Biochemist: The target is the endoribonuclease YbeY from Francisella tularensis subsp. holarctica: MDNLNINFINDDEHPIPSQDLLLKCLQLVADKHHISHAEVNLNIVSNDEIQQINKQFRNKDKPTNIISFEFEKPQGLPDDIANDFLGDIVIAPAVLENEAKEQNKEINDHWQHIFIHGLLHLLGYDHQDDQEAEVMENLEIQLLAQLGIANPYIEQENQNGR

The starting design is a 79-residue minibinder: SLFDWKILLKVLKEYFSIILEGKKYEKLFEEFEKVGEEAEKAKKEGRIEEAIKLNEEVLKLFKRLIFRKKKAEAELANQ

In silico complex, binder last:
């Protein structure tokens, strides 16, 4: 029974990975957190659109790869409705493509990393300090290893102070 | 489930003060109302499985409308 769901909102039909590839990410995150039912909206947008959203919500007037918006259940909604809905993720595919190229990463591997990153944000993880960042990054590394993806936080010269 | 879709409509109208984001929002809102009315009709006519499926669809549209209203409110606050 398929209790995990991604709603793909891609009105301009930007190229993205297969839905199954991204659903595997949701499955791994959900399994790790003992979540049996989860739903996410995935909004696929242009660099200009995500820049506007980034400016509006984070006061940063530049494109970014991903922004996560936790669902806050509004007052007046019955207690038994939308309990599985984690929220909205916004991704700019062109940013991910450029990042993968610059970092010499396979595009699908980079997508799975960034999507897992966004899912963890929807679950309340953050990286505002070094301890939070280490916890979140270690979890990402563990989940990506299950997908056969190398640690994305190891650069060829990470020991040299980047 | 067989919830009354009009409670979603009430939440959209009362929780957010911003009315519209233009043609794309209006089109999504019209679809939301259409599916909600179809769900209500199916429920009244005893088509329970169909009513449940339609309620799932109307809830998905509601979630998209909520996000668009959040964006519209953020834009107005920054003017």
């Amino acid at each position: 029974m398929d209790n995990l769901n991604i709603n793909f909102i891609n009105d301009d039909e930007h190229p993205i990975p297969s839905q199954d590839l991204l659903l595997k990410c949701l499955q791994l995150v959900a399994d790790k957190h003992h979540i049996s039912h989860a739903e996410v909206n995935l909004n696929i947008v242009s660099n200009d659109e995500i820049q506007q959203i980034n400016k509006q919500f984070r006061n940063k007037d530049k494109p970014t790869n991903i922004i996560s918006f936790e669902f806050e259940k509004p007052q007046g909604l019955p207690d038994d409705i939308a309990n599985d809905f984690l929220g909205d993720i916004v991704i700019a595919p062109a940013v991910l493509e450029n990042e993968a190229k610059e970092q010499n990463k396979e595009i699908n591997d980079h997508w799975q990393h960034i999507f897992i990153h966004g899912l963890l944000h929807l679950l309340g993880y953050d990286h505002q300090d070094d301890q939070e960042a280490e916890v979140m990054e270690n979890l990402e590394i563990q989940l990506l290893a299950q997908l056969g993806i190398a640690n994305p936080y190891i650069e060829q010269e990470n020991q040299n102070g980047r | 489930s067989l919830f009354d879709w009009k409670i979603l409509l009430k939440v959209l109208k009362e929780y957010f003060s911003i009315i519209l984001e233009g043609k794309k929002y209006e089109k999504l809102f019209e679809e939301f109302e259409k599916v909600g009315e179809e769900a209500e009709k199916a429920k009244k006519e005893g088509r329970i499985e169909e009513a449940i499926k339609l309620n799932e669809e109307v809830l998905k549209l509601f979630k998209r409308l909520i996000f668009r209203k959040k964006k519209a409110e953020a834009e107005l606050a920054n003017q």

Where do they meet?

Structural biologist: The binder's fourth helix lies across target strands bearing N7, E39, F69 and V90, and reaches a target helix at I53 and F57. The binder's first helix meets a largely nonpolar target loop around P74 and P78. All structures and binding effects here are computed, not measured.

Biochemist: True or false: F3I with K60T strengthens predicted binding.

Structural biologist: False; modelled binding gets weaker. In the binder's opening loop, I3 keeps the phenylalanine's contact with target I81. In helix 4, however, the short T60 hardly reaches target N7, where lysine rests. The binder also shifts, so neither replacement can be blamed alone. The starting design stays.

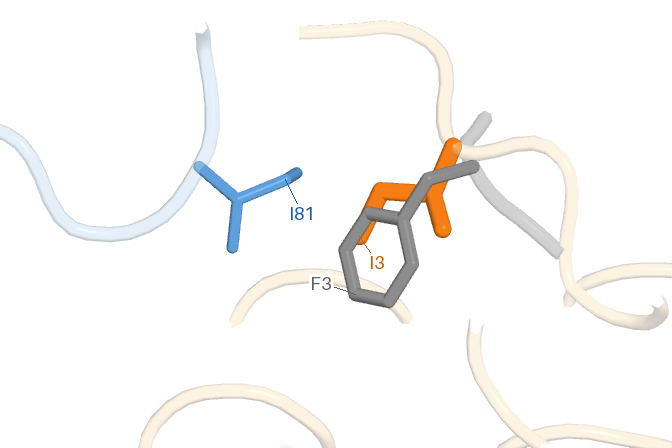
F3I beside target I81, with the old side chain gray, the new one orange and the target blue. Throughout, dashed lines are the polar contacts of just the one model drawn; the text goes by what most predictions agree on, which may be fewer bonds.

Biochemist: How do K34R, K63Y and K71L change affinity?

Structural biologist: They are predicted to raise it greatly. In helix 4, K63Y trades a salt bridge with target E39 for packing against target F71 and A82, while keeping F85. K71L retains target I53 and adds F57. Both nonpolar patches plausibly suit these side chains better than lysine. Binder R34, in helix 3, makes no lasting contact. The pose shifts and no replacement is isolated, but all three carry forward in the best design so far.

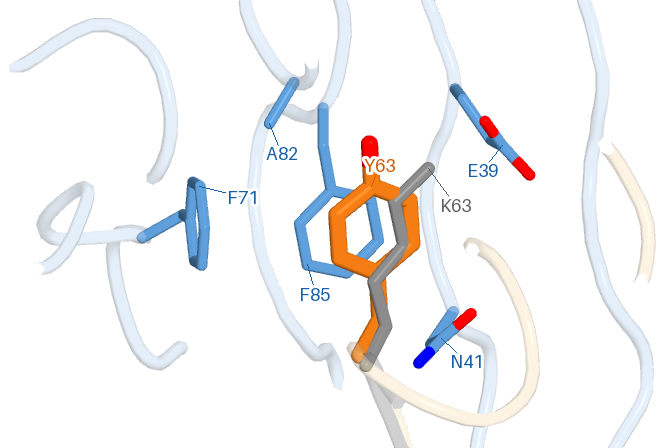
K63Y among target E39, N41, F71, A82 and F85.

Biochemist: What's the likely effect of V11F, L59W and K60H?

Structural biologist: A loss in predicted binding, so they are dropped. In helix 1, F11 meets target P74, G76 and L77, just as valine does. Binder W59 settles against target I81 and A82, where leucine only grazes A82, and binder H60 keeps target N7 while hydrogen bonding to E39. These reasonable-looking contacts don't explain the loss.

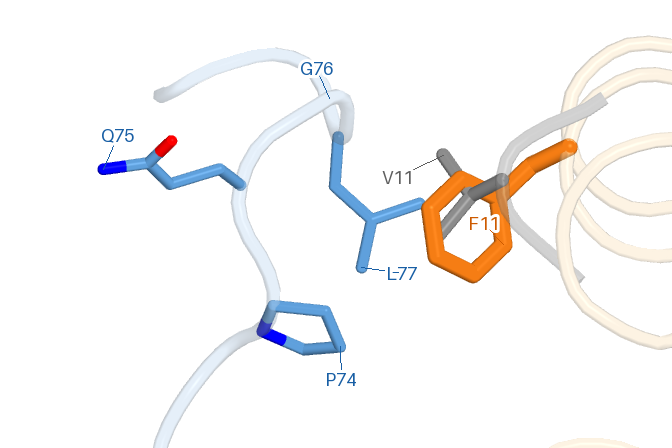
V11F beside target P74, Q75, G76 and L77.

Biochemist: True or false: E26K with K70R strengthens modelled binding.

Structural biologist: True, predicted binding improves, and both are kept. In helix 4, K70 lies against target F57 and F69. Arginine keeps F69 and hydrogen bonds to the backbone of target E70, a job that suits its guanidinium group. That may help, although E26K, with no stable contact from helix 3, could contribute through charge.

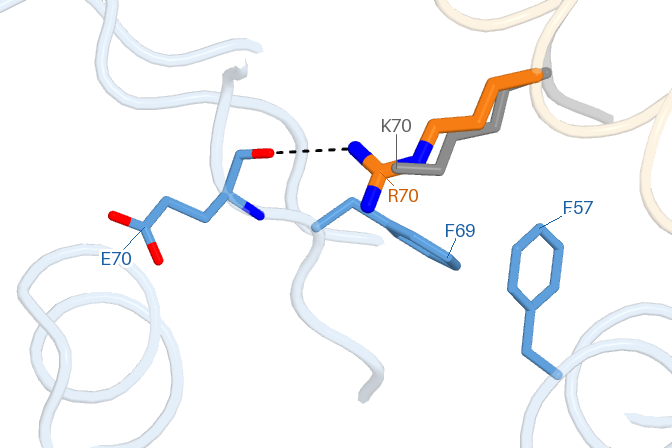
K70R with target F57, F69 and E70.

Biochemist: How do E33K and I52E change affinity?

Structural biologist: They are expected to lower it, and neither is kept. These binder positions, in helices 3 and 4, have no persistent target contact before or after. Elsewhere, binder V11 loses target G76 and L77. Swapping isoleucine for a charge might disturb the binder's own packing.

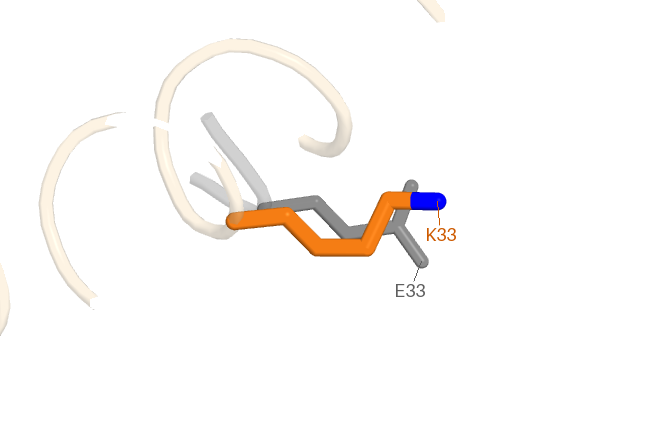
E33K, with no target residue near enough to draw.

Biochemist: What's the likely effect of E14K, G22D and E38K?

Structural biologist: No real change in computed binding, so the best design so far stands. Binder loop positions 14 and 22, and position 38 in helix 3, don't engage the target in either form. Helix 4 gains contacts while binder V11 loses some, perhaps cancelling out.

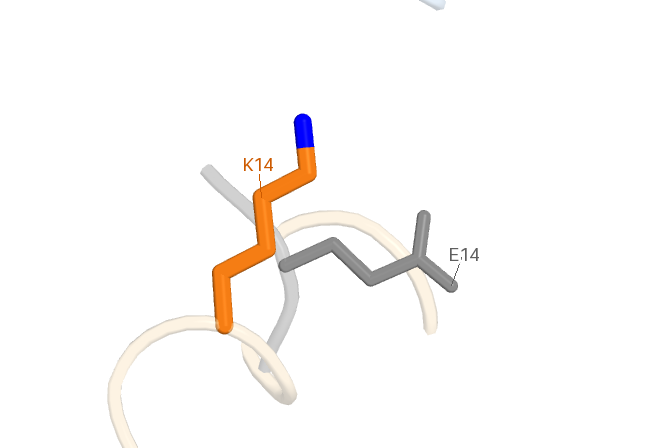
E14K, with no target residue within drawing range.

Biochemist: True or false: E14K paired with E21A strengthens predicted binding.

Structural biologist: False; it is predicted to weaken slightly, and the candidate is set aside. Neither binder position, 14 in its loop or 21 in helix 2, holds the target before or after. Binder R70 gains target F57 and binder A74 gains target Q56, which leaves the dip unexplained.

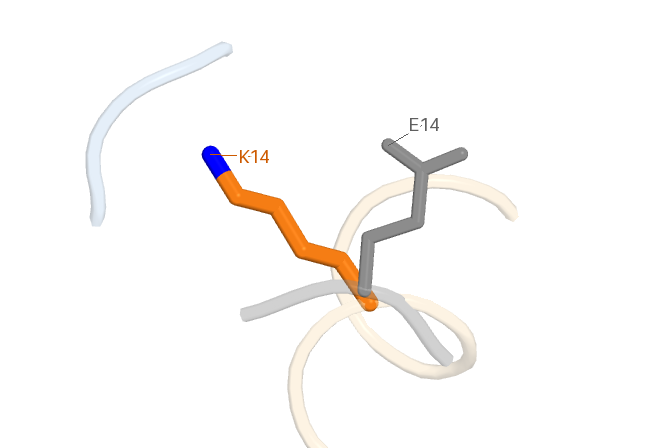
E14K, with no target residue close enough to appear.

Biochemist: How do F16E, E21A and G22D change affinity?

Structural biologist: They raise predicted affinity slightly, and this becomes the best design so far. The replacements lie in helix 2 and the following loop, and neither old nor new residues touch the target consistently. The contacts offer no explanation.

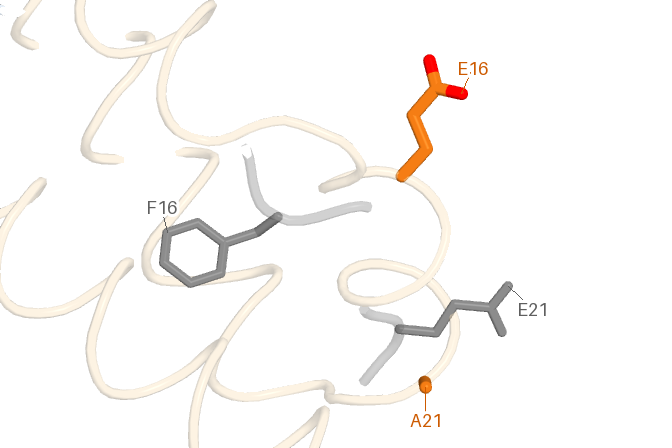
F16E and E21A, with the old binder laid onto the new pose and no target residue near enough to draw.

Biochemist: What's the likely effect of L59I and F62W?

Structural biologist: Essentially none on modelled binding, so they aren't adopted. In helix 4, position 59 moves from target I81 to A82. The larger W62 keeps the phenylalanine's contact with target L77 and adds F71 and P74. Losses may offset that: binder V11 leaves target G76 and L77, and binder K60 loses its hydrogen bond to target N7.

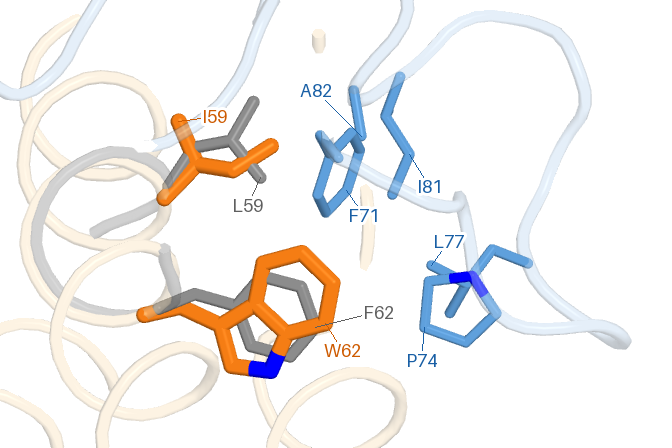
F62W and L59I with target F71, P74, L77, I81 and A82.

Biochemist: True or false: K6R, E14K and L20M strengthen computed binding.

Structural biologist: False; predicted binding weakens, and they are discarded. These binder positions, in helix 1, the next loop and helix 2, form no durable target contact either way. Binder L8 gains target L77 and binder V11 loses target G76, but that hardly accounts for the result.

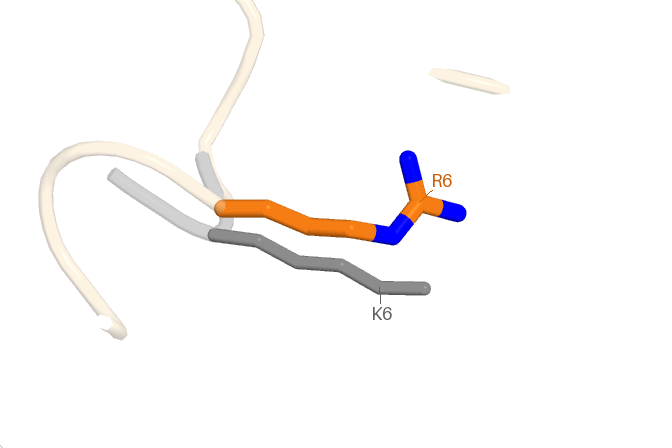
K6R, with no target residue close enough to show.

Biochemist: How do I18D, F67G and L71Y change affinity?

Structural biologist: They are predicted to lower it sharply, so none stays. Binder F67 covers target N43, F69, D88 and V90, whereas glycine only brushes D88. Removing the ring probably leaves a gap, and glycine tends to destabilize helices. Binder Y71 keeps target I53, reaches V90 and hydrogen bonds to N43 and D88, but gives up F57. Position 18, in binder helix 2, is off the interface, though a charge there might harm the fold.

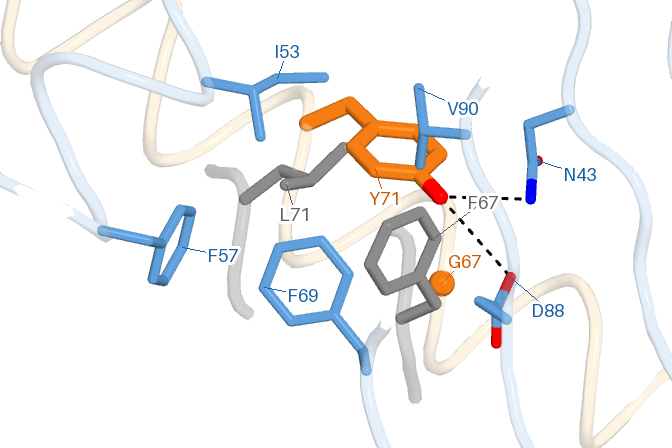
L71Y and F67G with target N43, I53, F57, F69, D88 and V90.

Biochemist: What's the likely effect of L8E and A74H?

Structural biologist: A large loss in predicted binding, and both are dropped. In helix 1, L8 skims target L77 and I81, while glutamate meets P74 and G76 and hydrogen bonds to the backbone of Q75 and G76. Meanwhile binder F3, I7 and V11 lose target I81, P78 and P74, respectively. In helix 4, H74 keeps alanine's contacts with target Q56 and F57 and adds a hydrogen bond to the Q56 backbone. The new polar bonds seem a poor exchange for nonpolar packing.

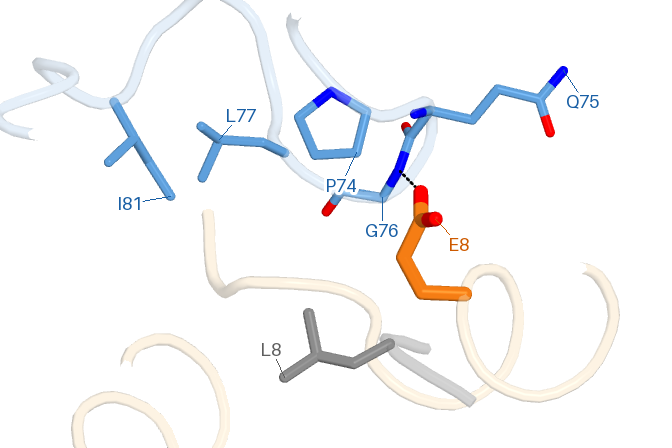
L8E beside target P74, Q75, G76, L77 and I81.

Biochemist: True or false: L59I, F62Y and R64Y strengthen modelled binding.

Structural biologist: False; computed binding is far weaker, so the best design so far stands. Binder I59 stays on target I81, binder Y62 leaves target L77 for F71 and P74, and binder Y64 keeps target I9 and adds N7. Helix 1 loses contacts with target G76, L77 and P78, suggesting that these helix 4 replacements unsettle the fit against the loop.

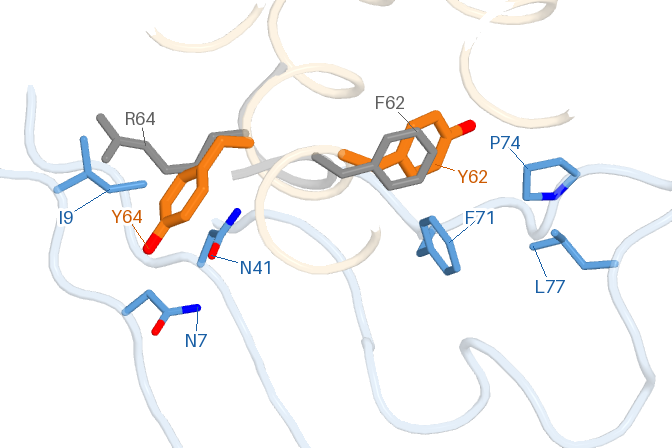
R64Y and F62Y with target N7, I9, N41, F71, P74 and L77.

Biochemist: How do F3M, L59Y and Y63N change affinity?

Structural biologist: They are expected to lower it greatly, and none is kept. Binder positions 3 and 59 still touch target I81. But where binder Y63 spans target E39, F71, A82 and F85, the small, polar asparagine retains only F85. That fits a preference for a large ring there, although the other replacements may share the blame.

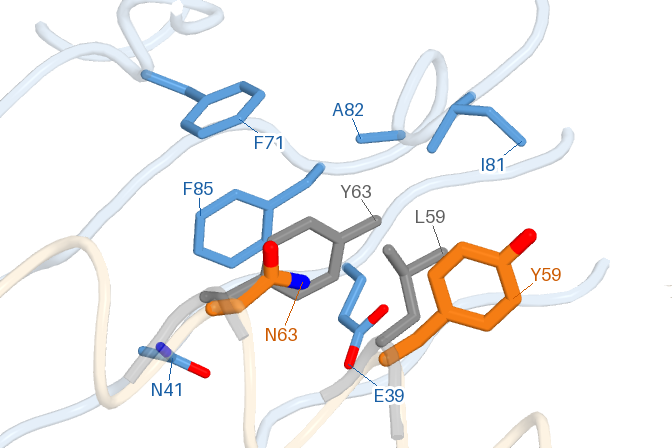
Y63N and L59Y with target E39, N41, F71, I81, A82 and F85.

Biochemist: Which design is best overall?

Structural biologist: The one carrying F16E, E21A, G22D, E26K, K34R, K63Y, K70R and K71L. It is predicted to bind far better than the start, with a confidently modelled interface: SLFDWKILLKVLKEYESIILADKKYKKLFEEFERVGEEAEKAKKEGRIEEAIKLNEEVLKLFYRLIFRKRLAEAELANQ

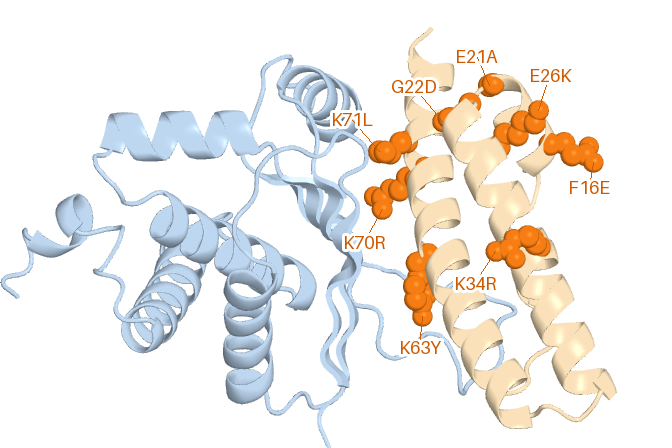
The final complex, with the target pale blue, the binder pale orange and side chains that differ from the start as orange spheres.

Biochemist: What does this target want from a binder?

Structural biologist: The predictions favor a largely nonpolar face on helix 4: an aromatic at 63 against target F71, A82 and F85, phenylalanine at 67 over target F69 and V90, and leucine at 71 against target I53 and F57. At the edges, the favored design has binder K60 bonding to target N7 and E39, R64 on target I9, R70 along target F57 and F69, and a small A74 by target Q56. Hydrophobic binder residues F3, I7, V11, L59 and F62 hold the target loop from P74 to I81.

The predictions disfavor candidates that strip the rings from binder positions 63 or 67, or trade packing on that loop for polar contacts, and extra bulk at 11, 59 or 62 brings no computed gain. Because every candidate combines replacements, these preferences for individual positions remain inferences.